The target was the PTS system cellobiose-specific IIB component from Erysipelotrichales.

Target sequence: MNILLVCACGASTSILVEAMKNALTESEADWFIEAKSIQEVKESVGKYDVILMAPQIRYQRKMLEEIAAPYDIRVLDIDSVAYGTCNGEKILNSVRSL

Starting nanobody sequence (numbered sequentially, not by an antibody scheme): EVQLVESGGGLVQPGRSLTLSCAASGFTSDLYTMGWYRQAPGKQRELVAAITPGGTLYADSVKGRFTISRDNAKNSIYLQMNSLRPEDTALYYCALYEFYFDGDDVSVQEYWGQGTQVTVSS

Folding the sequences together gives this model.
């Protein structure tokens, strides 16, 4: 599973990525998680299975969905409370339930 | 205004220990994260450890060697760095993130300290 978190690219993003990595189970050890700004997504979007959209960039949802559409990649919202509390497990559960 | 003051850096030999401190003042939110980042020359700033509302986090490179802790009465966090290696040499920054919810919208404010130098060398 290749997961892309799309964000405003503040330093808070690295905390959330690390929280998600810490919540991975042993059966998920080969899962790949990284974060990119929306400006960085276009050239590499095809290598991901799912995109998680940070709450701060919700206003750019249409642009992100247009970038993802040719590849049939799902765009999921990160729950605002899970984002603000850095709850990596809760964020991963939205991916696990696909 | 939010202020973050780091201290405790220095020059140490490999295998030794240091404790970094960061005192925070001036923030008003009950929902915040504090953490330590480091930047070595020529490298990007990277997360070292954080205390979040959801728990503590550590970068893989420091797990088992570094411990982050918090003293809420002093609004301070600490980084206990054991078994230091030359690759731990960096400028260490304290950071604070305040989260504000406005309905479903989330706003984040970031604050950074000036940094404290840690040098691990023979």
């Amino acid at each position: 599973m290749n997961i892309l978190l799309v964000c405003a690219c503040g330093a808070s993003t690295s905390i959330l990525v690390e929280a998600m990595k810490n919540a991975l189970t042993e059966s998920e050890a080969d899962w790949f998680i990284e974060a990119k700004s929306i400006q960085e997504v276009k050239e590499s979007v095809g290598k991901y299975d799912v995109i998680l959209m940070a709450p701060q960039i919700r206003y750019q949802r249409k642009m992100l969905e247009e970038i993802a559409a040719p590849y049939d990649i799902r765009v999921l919202d990160i729950d605002s409370v899970a984002y603000g509390t850095c709850n990596g497990e809760k964020i991963l559960n939205s991916v696990r339930s696909l | 205004e939010v202020q973050l003051v780091e201290s405790g850096g220095g020059l140490v030999q490999p295998g030794r220990s240091l404790t970094l401190s960061c005192a925070a003042s001036g923030f008003t939110s009950d929902l915040y994260t504090m953490g330590w980042y480091r930047q070595a020359p020529g490298k990007q700033r990277e997360l070292v450890a954080a205390i979040t509302p959801g728990g503590t986090l550590y970068a893989d490179s420091v797990k088992g060697r570094f411990t982050i802790s918090r003293d809420n009465a002093k609004n301070s966090i600490y980084l206990q760095m054991n078994s230091l290696r030359p690759e731990d040499t960096a400028l260490y920054y304290c950071a604070l993130y305040e989260f504000y919810f406005d309905g479903d919208d989330v706003s984040v404010q970031e604050y950074w300290g000036q940094g404290t130098q840690v040098t691990v060398s023979s």

All structures and outcomes described here were computed, and none reflects a measured affinity.

The first variant, p.Thr52Leu + p.Leu57Phe, altered two residues in the binder's CDR2. Thr52 had rested against target Cys86, and Leu57 against the target helix bearing Ile15, Glu18, Ala19 and Asn22. The pair was predicted to be severely damaging, and the starting design remained the baseline. The complex could not be modelled reliably, so no new contacts could be assigned. Both mutations added bulk and may have crowded the interface, but their effects could not be separated.

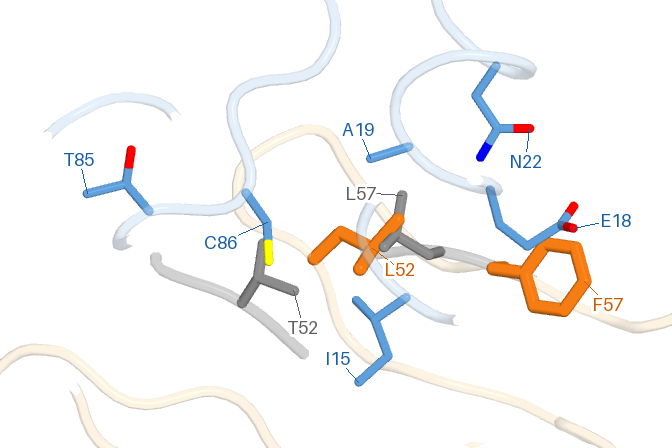
Binder mutations p.Thr52Leu + p.Leu57Phe, with old side chains in gray, new ones in orange, and target Ile15, Glu18, Ala19, Asn22, Thr85 and Cys86 in blue. These views use one predicted model apiece and draw its polar contacts as dashes; some don't hold up in repeat predictions, and the text doesn't count them.

In the same loop, p.Gly54Ser replaced a glycine that only grazed target Thr85. This variant was a better predicted binder and became the baseline. Ser54 hydrogen-bonded to the Thr85 backbone, in part through its own backbone, and lay against target Asn87. Elsewhere, binder Val106 gained contact with target Tyr83, while binder Leu47 lost target Ser14. Being less flexible than glycine, serine may have steadied CDR2 against the target.

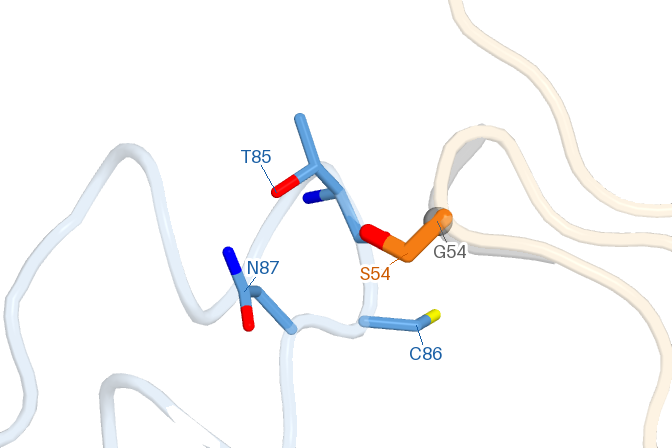
Binder p.Gly54Ser beside target Thr85, Cys86 and Asn87.

The mutation p.Leu57Val shortened a side chain that, in this baseline, touched target Ile15, Ala19 and Asn22. It was predicted to be tolerated, with no clear change, and was not kept. Val57 met target Glu18 and Ala19, and binder Thr33 lost its contact with target Ile15. The gains and losses along the helix may have roughly cancelled.

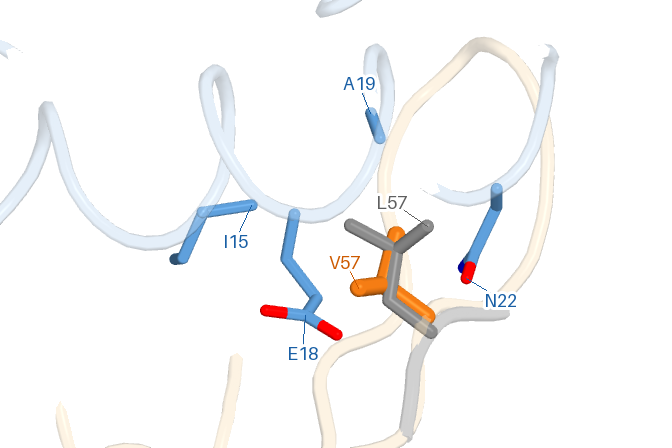
Binder p.Leu57Val with target Ile15, Glu18, Ala19 and Asn22.

Next, p.Leu31Thr + p.Val108Glu changed CDR1 and CDR3 together. Leu31 had leaned on target Gly84, whereas Val108 made only glancing contact with target Ser12, Gln56 and Tyr83. The combination outperformed the baseline in silico, and both mutations were carried forward. Thr31 scarcely reached target Gly84 and Thr85, but Glu108 hydrogen-bonded to Ser12 and Gln56. A longer side chain able to accept hydrogen bonds plausibly suited these polar partners, although this variant isolated neither mutation.

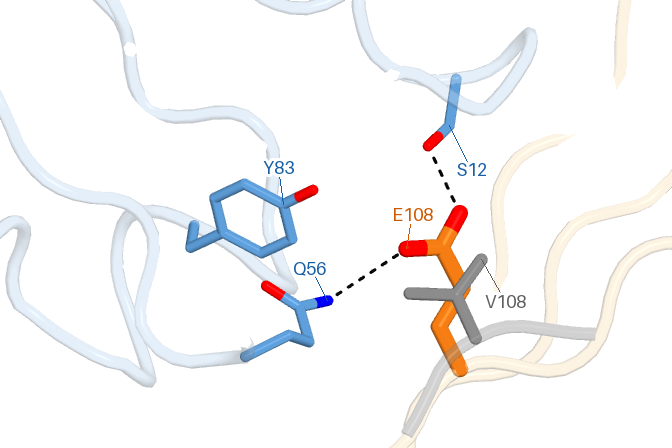
Binder p.Val108Glu among target Ser12, Gln56 and Tyr83.

In CDR3, p.Phe99Asn exchanged a ring lying against target Tyr83 and Gly84 for a small amide. The exchange was computed to be unfavorable and was discarded. Asn99 stayed on Gly84 and formed a hydrogen bond to its backbone, but no longer reached Tyr83. The new bond apparently did not repay the lost aromatic packing.

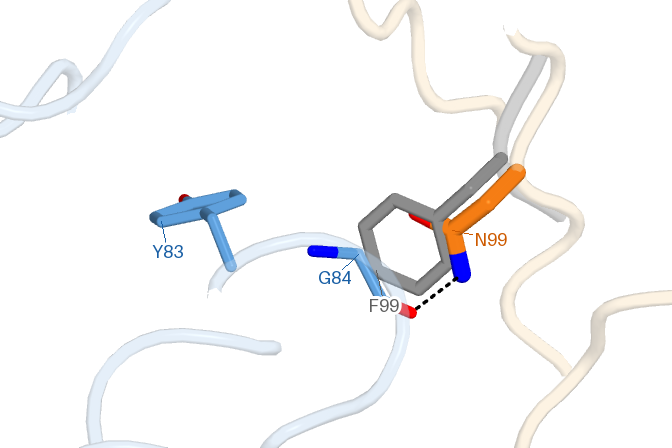
Binder p.Phe99Asn opposite target Tyr83 and Gly84.

The nearby mutation p.Phe101His altered a ring that covered target Ser80, Val81 and Gly84. It was predicted to weaken binding, so Phe101 stayed. His101 retained only Ser80, and binder Asp104 lost a backbone hydrogen bond to that residue. The more polar imidazole was probably a poorer partner for the nonpolar surface around Val81.

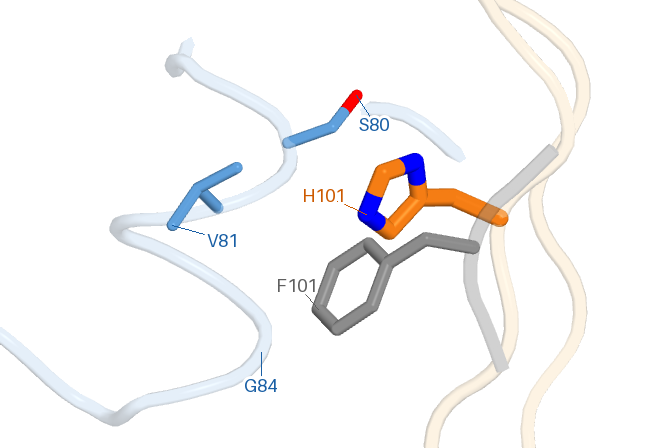
Binder p.Phe101His with target Ser80, Val81 and Gly84.

With p.Glu108Gly, CDR3 gave up the side chain that bonded to target Ser12 and Gln56. The variant underperformed in silico and was set aside. Gly108 made neither bond and merely brushed Gln56. This single change supported a contribution from the glutamate, although added loop flexibility could also have mattered.

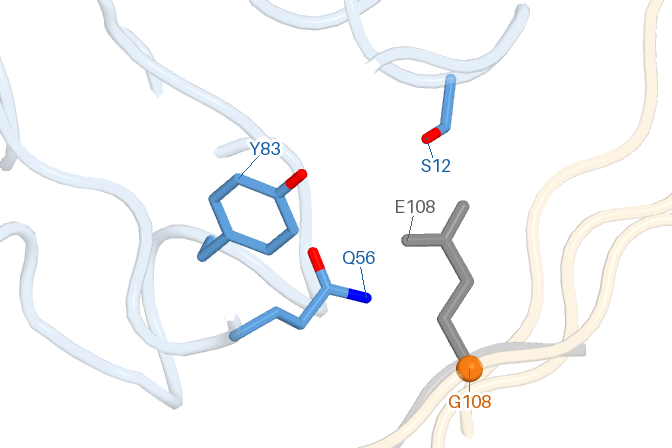
Binder p.Glu108Gly near target Ser12, Gln56 and Tyr83.

The reversion p.Ser54Gly removed the CDR2 serine that was hydrogen-bonded to the backbone of target Thr85. The result was a poorer predicted binder, and Ser54 was retained. Gly54 preserved the bond between the two backbones but not the other bond to Thr85. Either the missing side chain or glycine's greater freedom could have accounted for the cost.

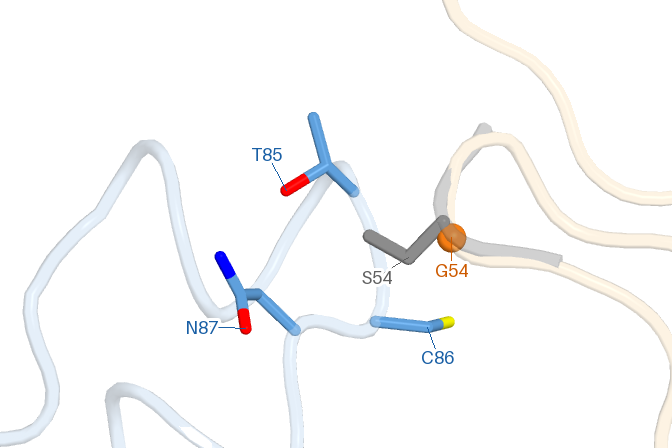
Binder p.Ser54Gly alongside target Thr85, Cys86 and Asn87.

The mutation p.Asp105Ser neutralized a CDR3 residue at the fringe of target Arg58 and Ser80. Predicted binding was essentially unchanged, and the baseline stood. Ser105 kept only a marginal contact with Ser80. Despite their opposite charges, Asp105 and Arg58 seemed not to have formed an important pair.

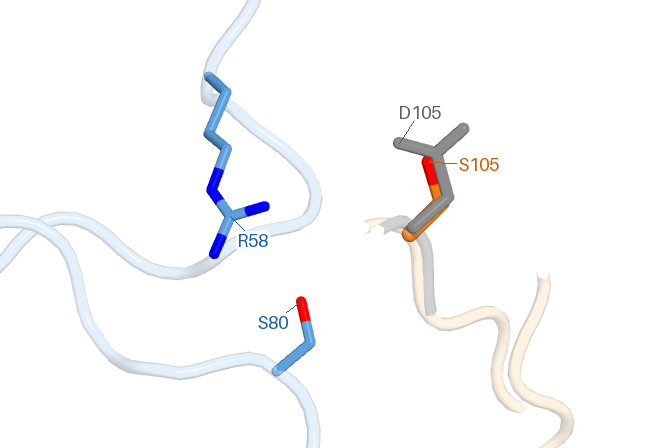
Binder p.Asp105Ser near target Arg58 and Ser80.

The mutation p.Leu57Val was then made in the baseline carrying Thr31 and Glu108, where Leu57 touched target Ile15, Glu18, Ala19 and Asn22. Here it was predicted to be advantageous and was adopted. Val57 again contacted Glu18 and Ala19. Binder Leu47 regained target Ser14, while binder Glu108 lost its bond to target Gln56. These contacts did not readily explain why the same mutation had been neutral in the earlier background.

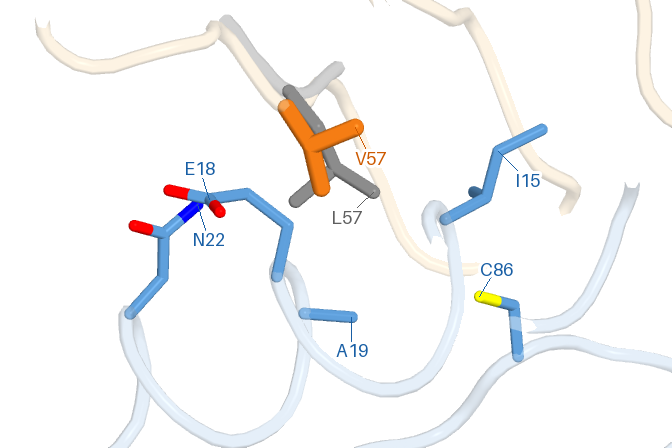
Binder p.Leu57Val with target Ile15, Glu18, Ala19, Asn22 and Cys86.

In CDR2, p.Thr52Met put a long, flexible side chain in place of the threonine abutting target Cys86. It was computed to be strongly unfavorable and was rejected. Met52 reached target Ile15 and Ala19 as well as Cys86, and binder Ser54 gained a hydrogen bond to the Cys86 backbone. In CDR3, however, Phe99 lost target Tyr83 and Phe101 lost target Ser80. Extra bulk at one site may have shifted the binder and loosened packing at another.

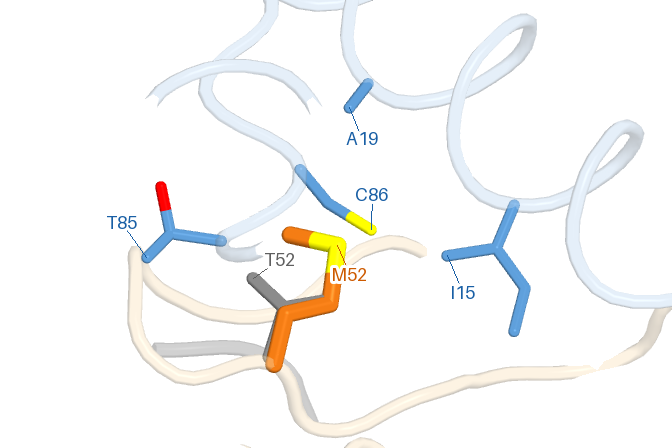
Binder p.Thr52Met among target Ile15, Ala19, Thr85 and Cys86.

The mutation p.Phe99Tyr added a hydroxyl to the CDR3 ring resting on target Tyr83 and Gly84. It was predicted to strengthen binding and entered the baseline. Tyr99 kept both contacts. Binder Tyr97 gained a hydrogen bond to the backbone of target Ser12, while binder Tyr37 lost one to target Ser14. The added hydroxyl had no evident partner, so the source of the benefit was unclear.

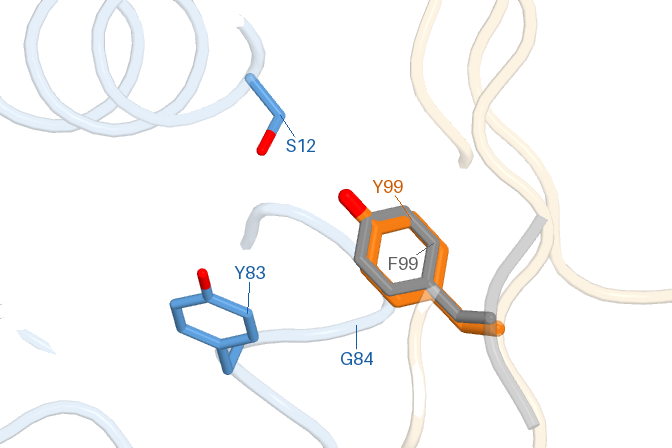
Binder p.Phe99Tyr with target Ser12, Tyr83 and Gly84.

On the Tyr99 baseline, p.Thr52Met again replaced the threonine next to target Cys86. This variant underperformed in silico, and Thr52 was kept. Met52 touched target Ile15 and Cys86, and binder Ser54 once more bonded to the Cys86 backbone. The penalty was smaller than before, perhaps because the CDR3 contacts survived. The contacts alone did not explain the remaining cost, though it was consistent with limited room at position 52.

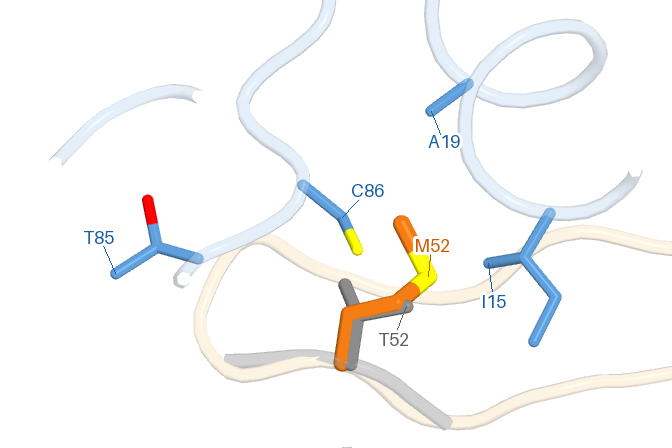
Binder p.Thr52Met in the Tyr99 background, with target Ile15, Ala19, Thr85 and Cys86.

The mutation p.Tyr99Asn substituted an amide for the phenol ring on target Tyr83 and Gly84. It gave a much poorer predicted binder and was not retained. Asn99 contacted only Gly84, and binder Tyr97 lost its bond to the backbone of target Ser12. Both asparagine variants thus suggested that position 99 needed a ring large enough to reach Tyr83.

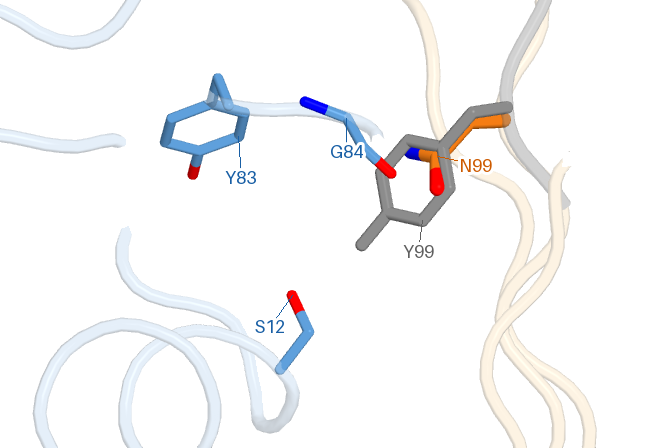
Binder p.Tyr99Asn with target Ser12, Tyr83 and Gly84.

Also in CDR3, p.Tyr97Phe removed the hydroxyl from a residue that lay against target Ala11, Ser12 and Ile15 and hydrogen-bonded to the Ser12 backbone. The change was computed to be favorable and was carried forward. Phe97 kept the same packing without the bond. A partly buried hydroxyl must shed water, and that cost may have exceeded what its bond returned.

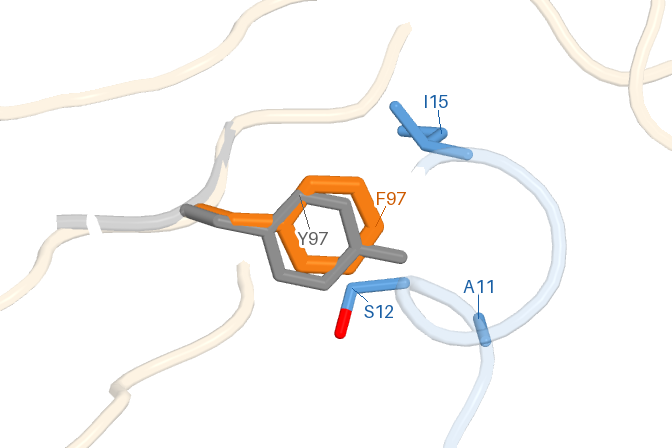
Binder p.Tyr97Phe facing target Ala11, Ser12 and Ile15.

The mutation p.Phe101Ile placed a branched aliphatic side chain where the ring had spanned target Ser80, Val81 and Gly84. It was predicted to be tolerated without clear gain, leaving the baseline unchanged. Ile101 touched only Val81. Because histidine had lost Val81 and fared worse, hydrophobic contact with that residue appeared to matter more than aromaticity.

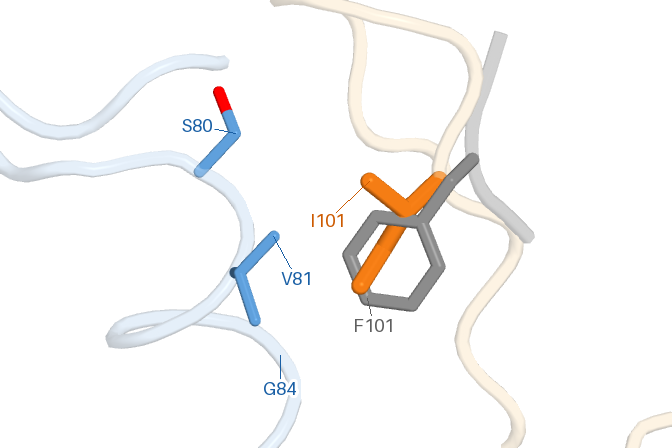
Binder p.Phe101Ile beside target Ser80, Val81 and Gly84.

In CDR2, p.Ser54Ala removed the hydroxyl from a serine that bonded to the backbone of target Thr85 and touched target Asn87. The variant performed about as well as the baseline in silico, and Ser54 stayed. Ala54 preserved the bond between the backbones and the Asn87 contact. Serine's advantage over glycine therefore probably came from packing or backbone restraint more than from its hydroxyl.

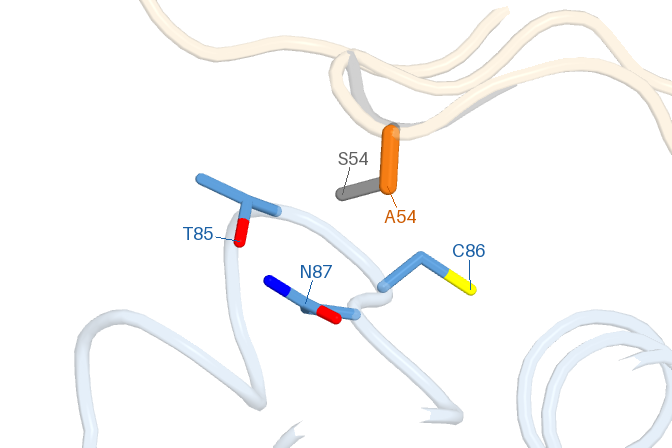
Binder p.Ser54Ala with target Thr85, Cys86 and Asn87.

The highest-ranked design carried p.Leu31Thr + p.Gly54Ser + p.Leu57Val + p.Tyr97Phe + p.Phe99Tyr + p.Val108Glu. It was a far better predicted binder than the starting nanobody, and its interface was modelled with confidence.

Final sequence: EVQLVESGGGLVQPGRSLTLSCAASGFTSDTYTMGWYRQAPGKQRELVAAITPSGTVYADSVKGRFTISRDNAKNSIYLQMNSLRPEDTALYYCALFEYYFDGDDVSEQEYWGQGTQVTVSS

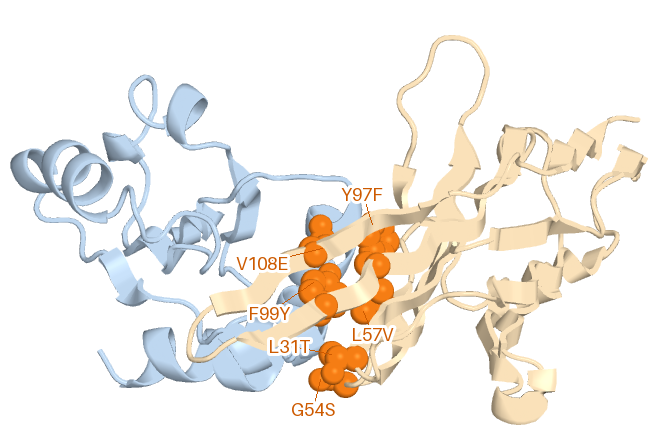
The final complex, with the target in pale blue, the binder in pale orange, and side chains differing from the start as orange spheres.

Overall, the predictions favored a binder that covered two helical patches on the target. Around target Ala11 and Ile15, they preferred phenylalanine to tyrosine at binder position 97, alongside unvaried contacts from binder Thr33, Tyr37, Leu47, Ala50 and Trp112. Further along that helix, valine at binder position 57 matched or outperformed leucine, depending on the background. Glutamate was favored at position 108, within hydrogen-bonding reach of target Ser12. On the patch from target Ser80 to Asn87, the predictions favored an aromatic ring at binder position 99, preferably tyrosine, a hydrophobic residue at 101, a compact threonine at 52, and serine or alanine at 54. The charge at position 105 appeared dispensable, and the effect of Thr31 was never isolated. The predictions disfavored added bulk at 52, glycine at 54 or 108, asparagine at 99 and histidine at 101, even where a mutation brought a new contact or hydrogen bond.